Engineer: The target is a CheW-like domain-containing protein from Roseobacteraceae: MSKKTYADLIPRLNSVVAFEMGGEQMALPTDVLREVLELPALTPVPCAGDFSAGLINIRGVVLPVADWRPLFRMEQKPADRETRILIIETTVNEKAMTVGVIAEKVHAIAEIDPETLRPVPAVGTRWPEGTLLAMARWNDNFVAIPDVVQIFENQIAAEPQLATVD

The starting minibinder is: GKYKVTIFRIRGRNGNFYWVLVILDEDDDSPELNLIDLDEKDPEDRRLYRKLVRKYKRLGATISFYDI

The two are predicted to dock like this:
């Protein structure tokens, strides 16, 4: 089981995508970012909860899209011309996973100064425990660095499941 | 295969697990998707799920399954 440390994050800060969600500045390392899309038509999943924004068809591949705003207790602002989907490729529960995440606006690909890294305050923070790797500064603003893997693990592992063989 | 079937197993708002099937012709890159959502606890939905999976396997479809 991998442990999260600043040491593991620091080399990844050379290239991050800076973006906005719920009025908050956020950044995530581009090593998990496959592409950034203008918002295509999303197909809602009627049975799904608020974490699901829907499904998209990208060149014949159907991918799920998550909306993190309810998790962060943010308003789900309607999409507009600045809305983007970040296509993220990562490993969750030892399985490769390609998913989209709603971003209200994408600012830039940037570098974060590792000396600005700060732990998330344990008390008085808006951020749910276990959802961020760290806070930092970019462009004279605070930025939150989400723990993408933990966010998805928390949603999938809300009720543990045994592997099923067909 | 001539069809591509993508199946997501998800936990729905009501706590039940669902199979969400998306069936595409291989040439279909339409942004509009038609979903078939089947409740695992519903006997009729379980029968339909098995019927659809057998049908598309017989037709030579590529079937992908994701637990999410």
């Amino acid at each position: 089981m991998s442990k999260k440390t600043y040491a593991d994050l620091i080399p990844r800060l050379n290239s991050v995508v800076a973006f906005e969600m719920g009025g908050e500045q956020m950044a995530l390392p581009t090593d998990v970012l496959r592409e950034v899309l203008e918002l295509p038509a999303l197909t809602p999943v009627p049975c799904a909860g608020d974490f699901s924004a829907g499904l998209i068809n990208i060149r014949g591949v159907v991918l799920p899209v998550a909306d993190w705003r309810p998790l962060f207790r943010m308003e789900q602002k309607p999409a507009d011309r600045e809305t983007r989907i970040l296509i993220i490729e990562t490993t969750v529960n030892e399985k490769a996973m390609t998913v989209g995440v709603i971003a209200e606006k994408v600012h830039a690909i940037a570098e974060i100064d590792p000396e600005t890294l700060r732990p998330v305050p344990a008390v008085g923070t808006r951020w749910p425990e276990g959802t961020l790797l760290a806070m930092a500064r970019w462009n004279d603003n605070f930025v939150a660095i989400p723990d993408v893997v933990q966010i998805f693990e928390n949603q999938i592992a809300a009720e543990p499941q045994l592997a099923t063989v067909d | 295969g001539k069809y591509k079937v993508t199946i997501f197993r998800i936990r729905g708002r009501n706590g039940n697990f669902y199979w969400v099937l998306v069936i595409l012709d291989e040439d279909d890159d339409s942004p509009e998707l038609n979903l078939i959502d089947l409740d695992e606890k519903d006997p009729e939905d379980r029968r339909l799920y098995r019927k659809l999976v057998r049908k598309y396997k017989r037709l030579g479809a590529t079937i992908s399954f994701y637990d999410i």

Analyst: Every structure and every effect on binding here is computed, not measured.

Engineer: Is the binder mutant G12→A/L24→V/D37→A predicted to strengthen or weaken binding?

Analyst: Predicted to weaken it greatly, so the starting design remains the current lead. Binder G12 and D37 originally graze target C47, while binder L24 lies near target G60. The mutant cannot be placed reliably on the target, so its contacts offer no explanation.

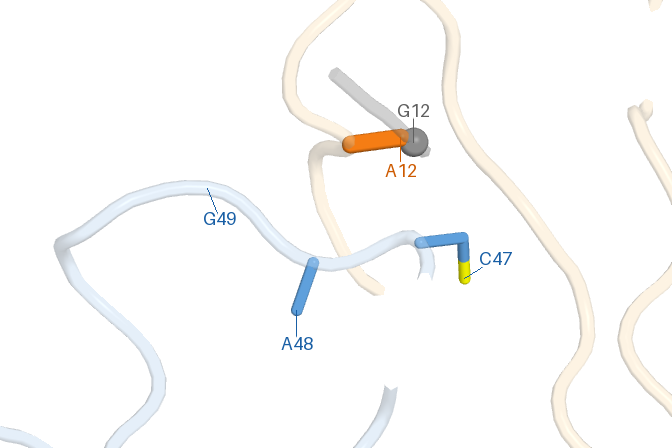
Binder G12→A near target C47, A48 and G49, with the old side chain gray, the new one orange and target residues blue. In every panel, a dashed line is a polar contact in that particular model; the discussion ignores those that don't recur across predictions.

Engineer: With D37→A alone, is binding tightened or loosened?

Analyst: Much loosened, by the prediction. This third-strand aspartate only brushes target P46 and C47, and alanine brushes just the latter. But the binder shifts, and its R11 loses a salt bridge to target E159, so the damage may be indirect.

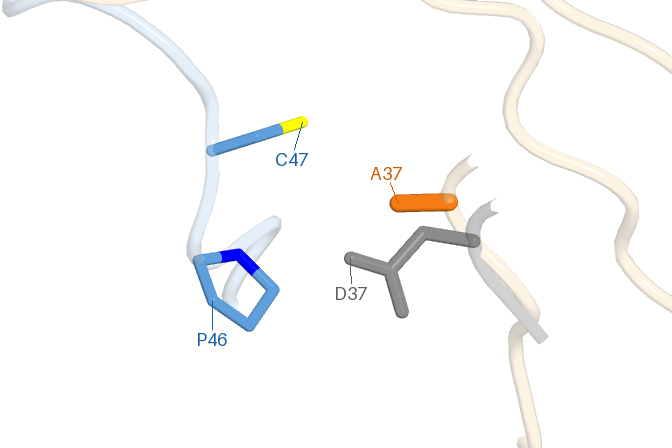
Binder D37→A beside target P46 and C47.

Engineer: Is R13→K/Y18→F/P31→I worse at binding than the current lead?

Analyst: Yes, it is predicted to be worse. In the binder's loop, K13 keeps arginine's hydrogen bonds to the backbone of target P46 and C47 but loses that to A48. Binder F18 still rests on target C47, and binder I31 makes no lasting contact. The binder shifts and loses the R11 salt bridge again, with no single substitution clearly responsible.

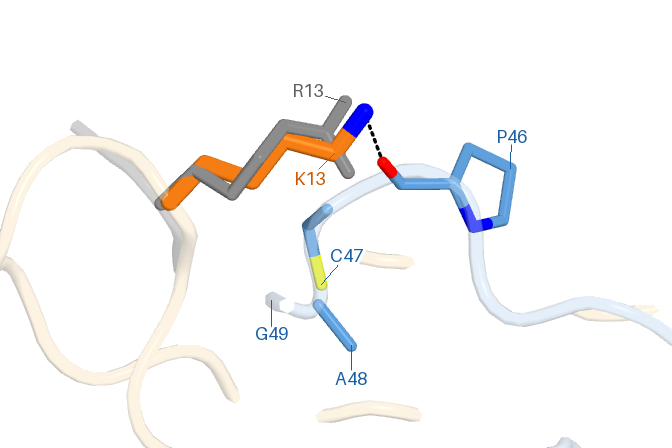
Binder R13→K beside target P46, C47, A48 and G49.

Engineer: Could R11→K/V20→W/I68→Y cost the binder some of its grip?

Analyst: Yes, the predicted grip loosens sharply. The original residues meet target E159, V45 and P64, respectively. Tryptophan and tyrosine might crowd sites that suit smaller side chains, but with no dependable model of this complex, that is a guess.

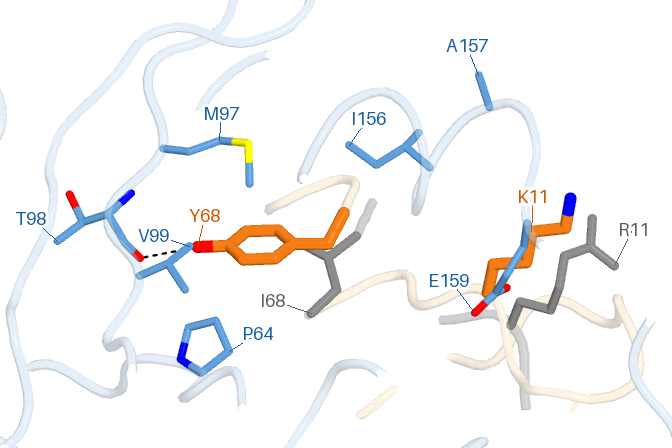
Binder I68→Y and R11→K with target P64, V99, I156 and E159.

Engineer: Should Y18→L/D67→Q/I68→V strengthen or weaken binding?

Analyst: It is predicted to strengthen it, and becomes the current lead. On the binder's second strand, L18 covers target A48 as well as C47. Binder Q67 lies against target I156, where aspartate only skimmed target Q161, and binder V68 reaches target F152 alongside P64. Binder R11 also gains hydrogen bonds to the backbone of target G49 and Q155. A better fit to nonpolar surfaces may explain the gain, though the substitutions cannot be separated.

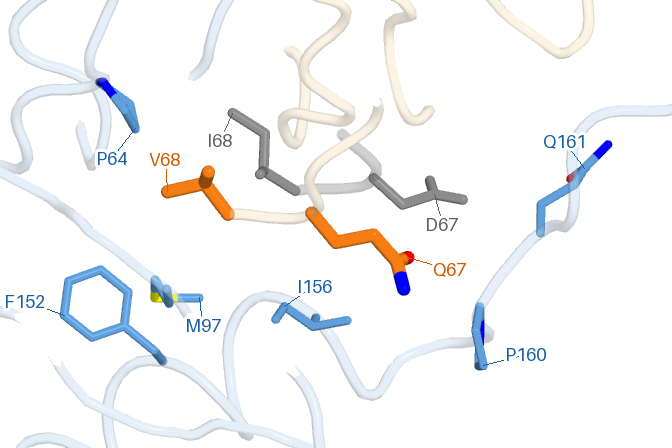
Binder I68→V and D67→Q with target P64, F152, I156 and Q161.

Engineer: Does F8→V tighten or loosen binding?

Analyst: Seemingly neither in the prediction, so F8 stays. From the first strand, phenylalanine spans target L55, V62, L63 and P64, while valine reaches only L55 and P64. Binder T6 and Y66 pick up target V62 and L63, which may compensate.

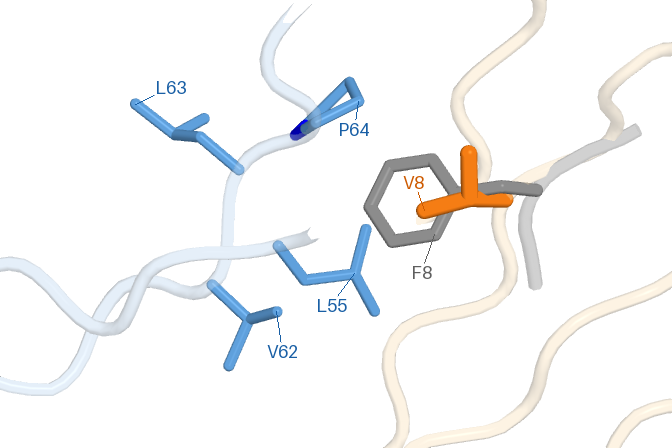
Binder F8→V with target L55, V62, L63 and P64.

Engineer: Is L24→Q a worse binder than the current lead?

Analyst: No, it is predicted to be better, and is carried forward. Leucine on the second strand barely reaches target N57, G60 and V62, whereas glutamine hydrogen-bonds to the backbone of G60. Its amide probably satisfies an exposed polar group that leucine cannot.

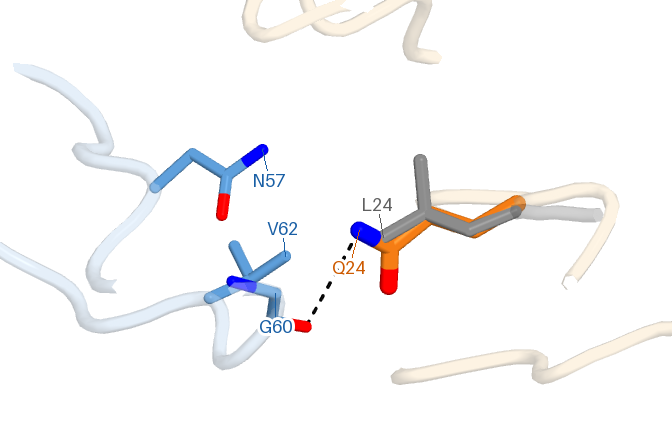
Binder L24→Q near target N57, G60 and V62.

Engineer: Could D37→A cost some grip in this background?

Analyst: No, the computed grip stays about as before, and D37 is retained. Alanine gives up a hydrogen bond to the backbone of target C47, while binder L35 gains contact with target P46. The same substitution is very costly in the starting design, so its effect evidently depends on its surroundings.

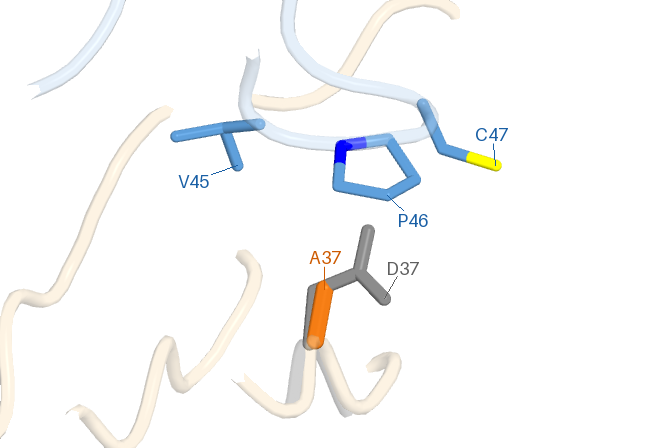
Binder D37→A beside target V45, P46 and C47.

Engineer: Is R9→T/R13→H/E40→V/K57→G expected to strengthen or weaken binding?

Analyst: Expected to weaken it considerably. Binder H13 keeps its backbone pairing with target C47 but loses arginine's hydrogen bond to target P46. Binder T9 and G57 let go of target Q161 and D166, and position 40 has no stable contact either way. Glycine could also destabilize the binder's helix.

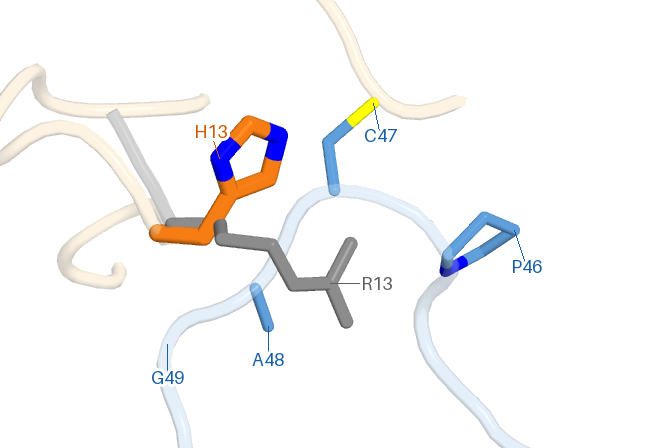
Binder R13→H beside target P46, C47, A48 and G49.

Engineer: With K4→L/L18→M/Q67→Y, is binding tightened or loosened?

Analyst: Greatly loosened, as modelled. Leucine at binder position 4 cannot make lysine's side-chain hydrogen bond to the backbone of target G60, and binder M18 loses target A48. Binder Y67 adds target K95 to I156, apparently too little to offset the losses.

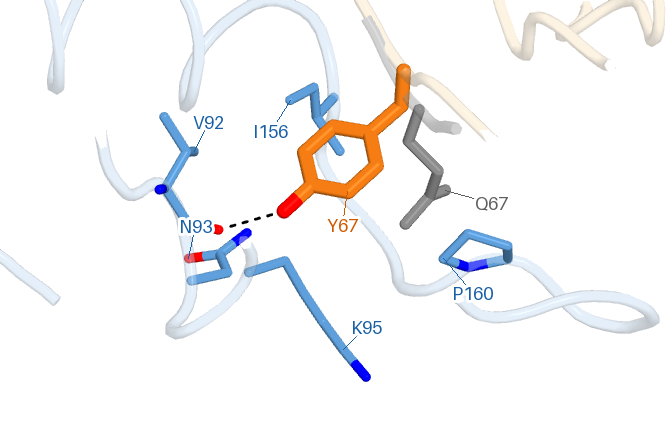
Binder Q67→Y near target V92, K95 and I156.

Engineer: Does Q24→S/P31→H/F65→S/Q67→F bind worse than the current lead?

Analyst: Yes, far worse in the prediction. Binder S24 loses the hydrogen bond to target G60, probably because serine is too short. Binder H31 loses a backbone hydrogen bond to target N57, and binder S65 leaves target Q161. Binder F67 spreads from target I156 onto V92 and K95 without rescuing the combination.

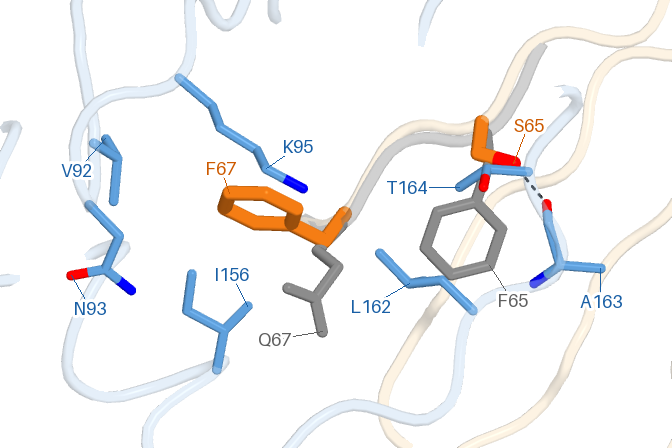
Binder Q67→F and F65→S near target V92, K95, I156 and L162.

Engineer: Could F8→L/L18→Y/Q24→F cost the binder some grip?

Analyst: Yes, the modelled grip loosens a great deal. Binder L8 loses target V62 and L63, binder Y18 loses target A48, and the F24 ring cannot hydrogen-bond to target G60. Since valine at position 8 sheds the same contacts harmlessly, the other substitutions are likelier causes.

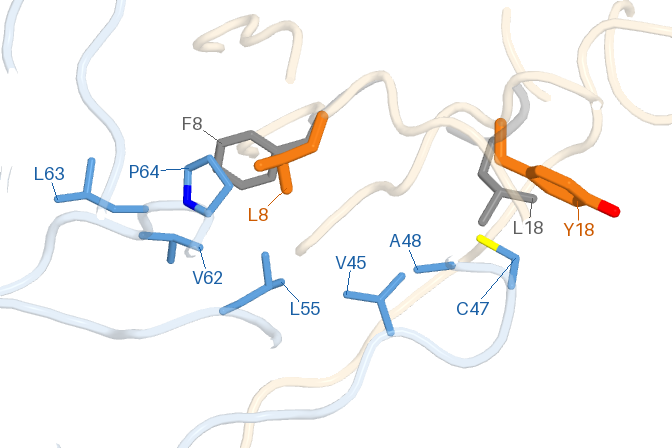
Binder F8→L and L18→Y with target C47, A48, L55, V62 and P64.

Engineer: Is P31→E predicted to strengthen or weaken binding?

Analyst: Neither; predicted binding stays about the same, and proline remains. This loop position hydrogen-bonds to target N57 through its backbone, which glutamate also does. Histidine lost that bond in a combined mutant, so the tolerance may not be general.

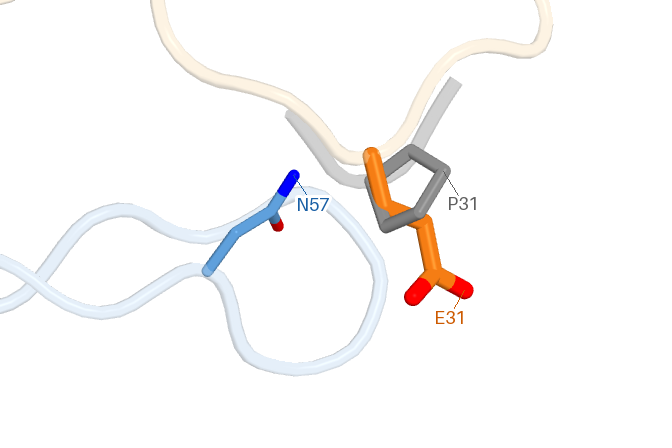
Binder P31→E beside target N57.

Engineer: With R46→K, does binding tighten or loosen?

Analyst: Neither, by the calculation, and the current lead stands. Arginine on the binder's helix only grazes target L162, and lysine has no lasting contact. The swap preserves the charge at a position that seems peripheral.

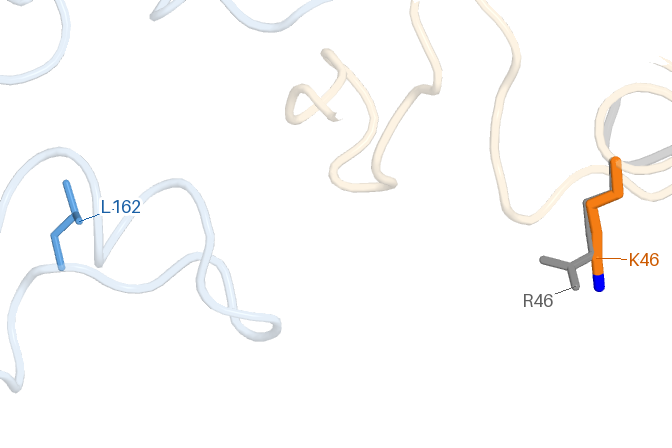
Binder R46→K near target L162.

Engineer: Is K4→L/F8→L/L35→D worse at binding than the current lead?

Analyst: Yes, it is computed to be worse. Binder L4 again lacks the hydrogen bond to target G60, and binder L8 covers less of the target's strand. In the binder's loop, D35 loses leucine's packing against target V45 and brings a charge near target L55, probably a poor match for that nonpolar surface.

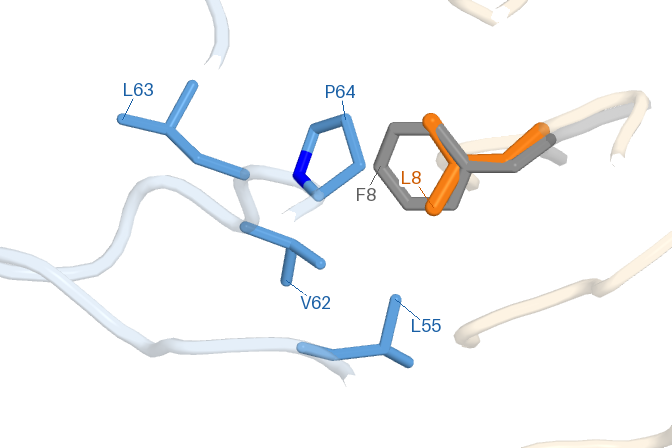
Binder F8→L with target L55, V62, L63 and P64.

Engineer: Could G1→S/I10→M/L35→P/D37→A cost some grip?

Analyst: No, the predicted grip tightens, making this the current lead. Binder I10 only skimmed target A48 and S52, but methionine settles against target V45. Binder position 35 trades that valine for target T43 and L55, and binder A37 rests on target P46 instead of bonding to C47. Position 1 stays clear of the interface. This looks like a joint repacking, with no substitution earning the credit alone.

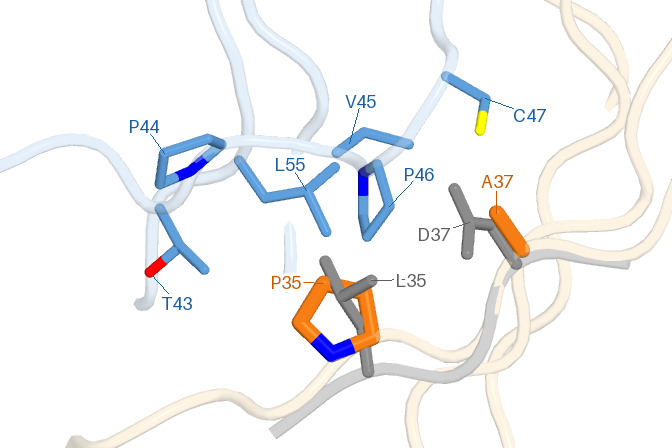
Binder L35→P and D37→A with target T43, V45, P46, C47 and L55.

Engineer: Should W19→S/Q24→F/F65→Y strengthen or weaken binding?

Analyst: It is predicted to weaken it. Binder F24 forfeits the hydrogen bond to target G60, a plausible cause given glutamine's benefit on its own. Binder positions 19 and 65 had no stable contact; serine now brushes target L162 and tyrosine meets target P160, without making up the difference.

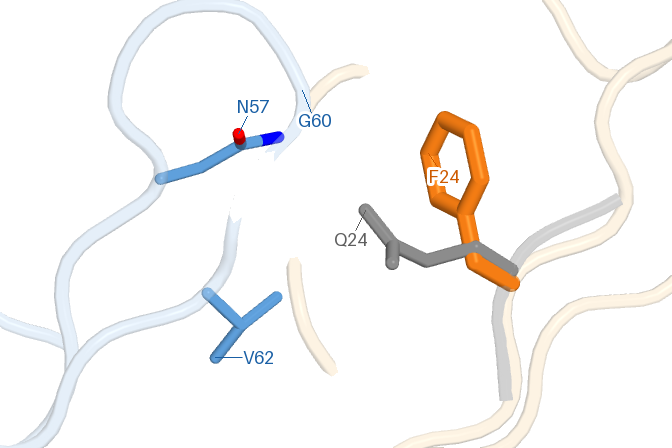
Binder Q24→F near target N57, G60 and V62.

Engineer: With M10→F/L18→Y/Q67→D, is binding tightened or loosened?

Analyst: Loosened, according to the model. Binder F10 keeps target V45 and adds A48, which binder Y18 loses. Binder R11 also loses its backbone pairing with target G49. Binder D67 still touches target I156, though a charge may suit that nonpolar neighbor less than an amide does.

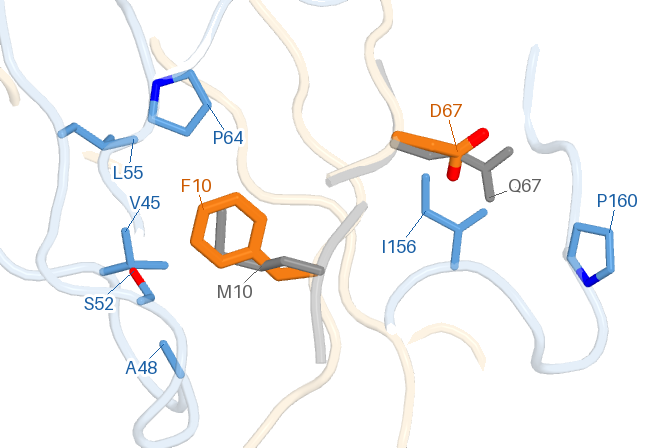
Binder M10→F and Q67→D with target V45, A48 and I156.

Engineer: Is G12→D/Q24→K/P35→V/V68→L worse at binding than the current lead?

Analyst: Yes, predicted binding is much worse. Binder K24 loses the bond to target G60, binder V35 barely reaches target T43 and L55, and nearby binder L33 slips off target L55 and I56. Binder D12, like glycine, only grazes the target's C47 loop. Binder L68 adds target F152 to P64, apparently to little avail.

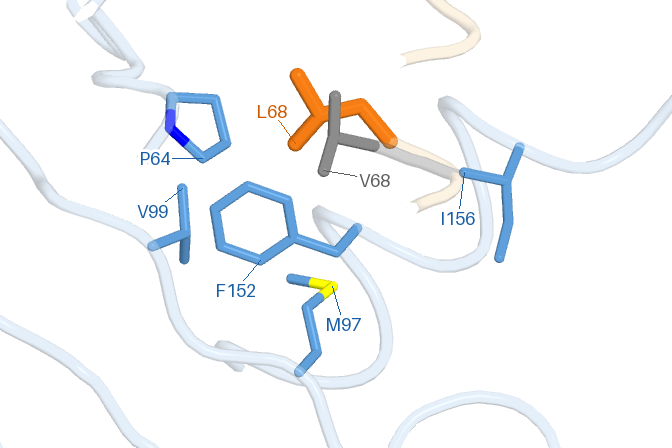
Binder V68→L near target P64, V99, F152 and I156.

Engineer: Which design comes out best overall?

Analyst: The one carrying G1→S/I10→M/Y18→L/L24→Q/L35→P/D37→A/D67→Q/I68→V. It is predicted to bind far better than the start, with a confidently modelled interface. Its sequence is: SKYKVTIFRMRGRNGNFLWVLVIQDEDDDSPELNPIALDEKDPEDRRLYRKLVRKYKRLGATISFYQV

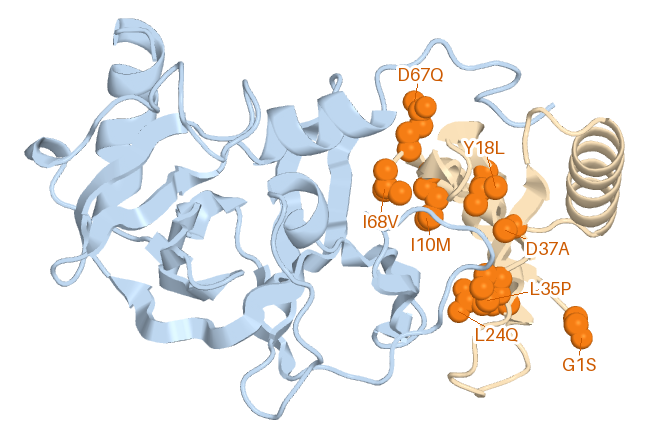
The whole final complex, with the target pale blue, the binder pale orange and side chains that differ from the start as orange spheres.

Engineer: What does this target want from a binder?

Analyst: The predictions favor nonpolar cover on two surfaces. Binder F8, V22, L33, P35 and V68 cover the target strands around L55, V62 and P64, with valine tolerated at position 8. Binder M10, L18, V20 and A37 meet the target loop from V45 to A48. Off to the side, binder F17 and a neutral Q67 lie against target I156.

They also favor hydrogen bonds to the target's exposed backbone. Glutamine at binder position 24 has the clearest support, joining binder K4 at target G60, while binder R11 and R13 pair backbone to backbone with target G49 and C47.

The predictions argue against losing those G60 bonds, putting aromatics at binder positions 18, 24 or 67, or placing aspartate at 35 or 67. Those warnings come from combined substitutions, so they are tentative, and D37→A shows that a verdict can change as the rest of the binder changes.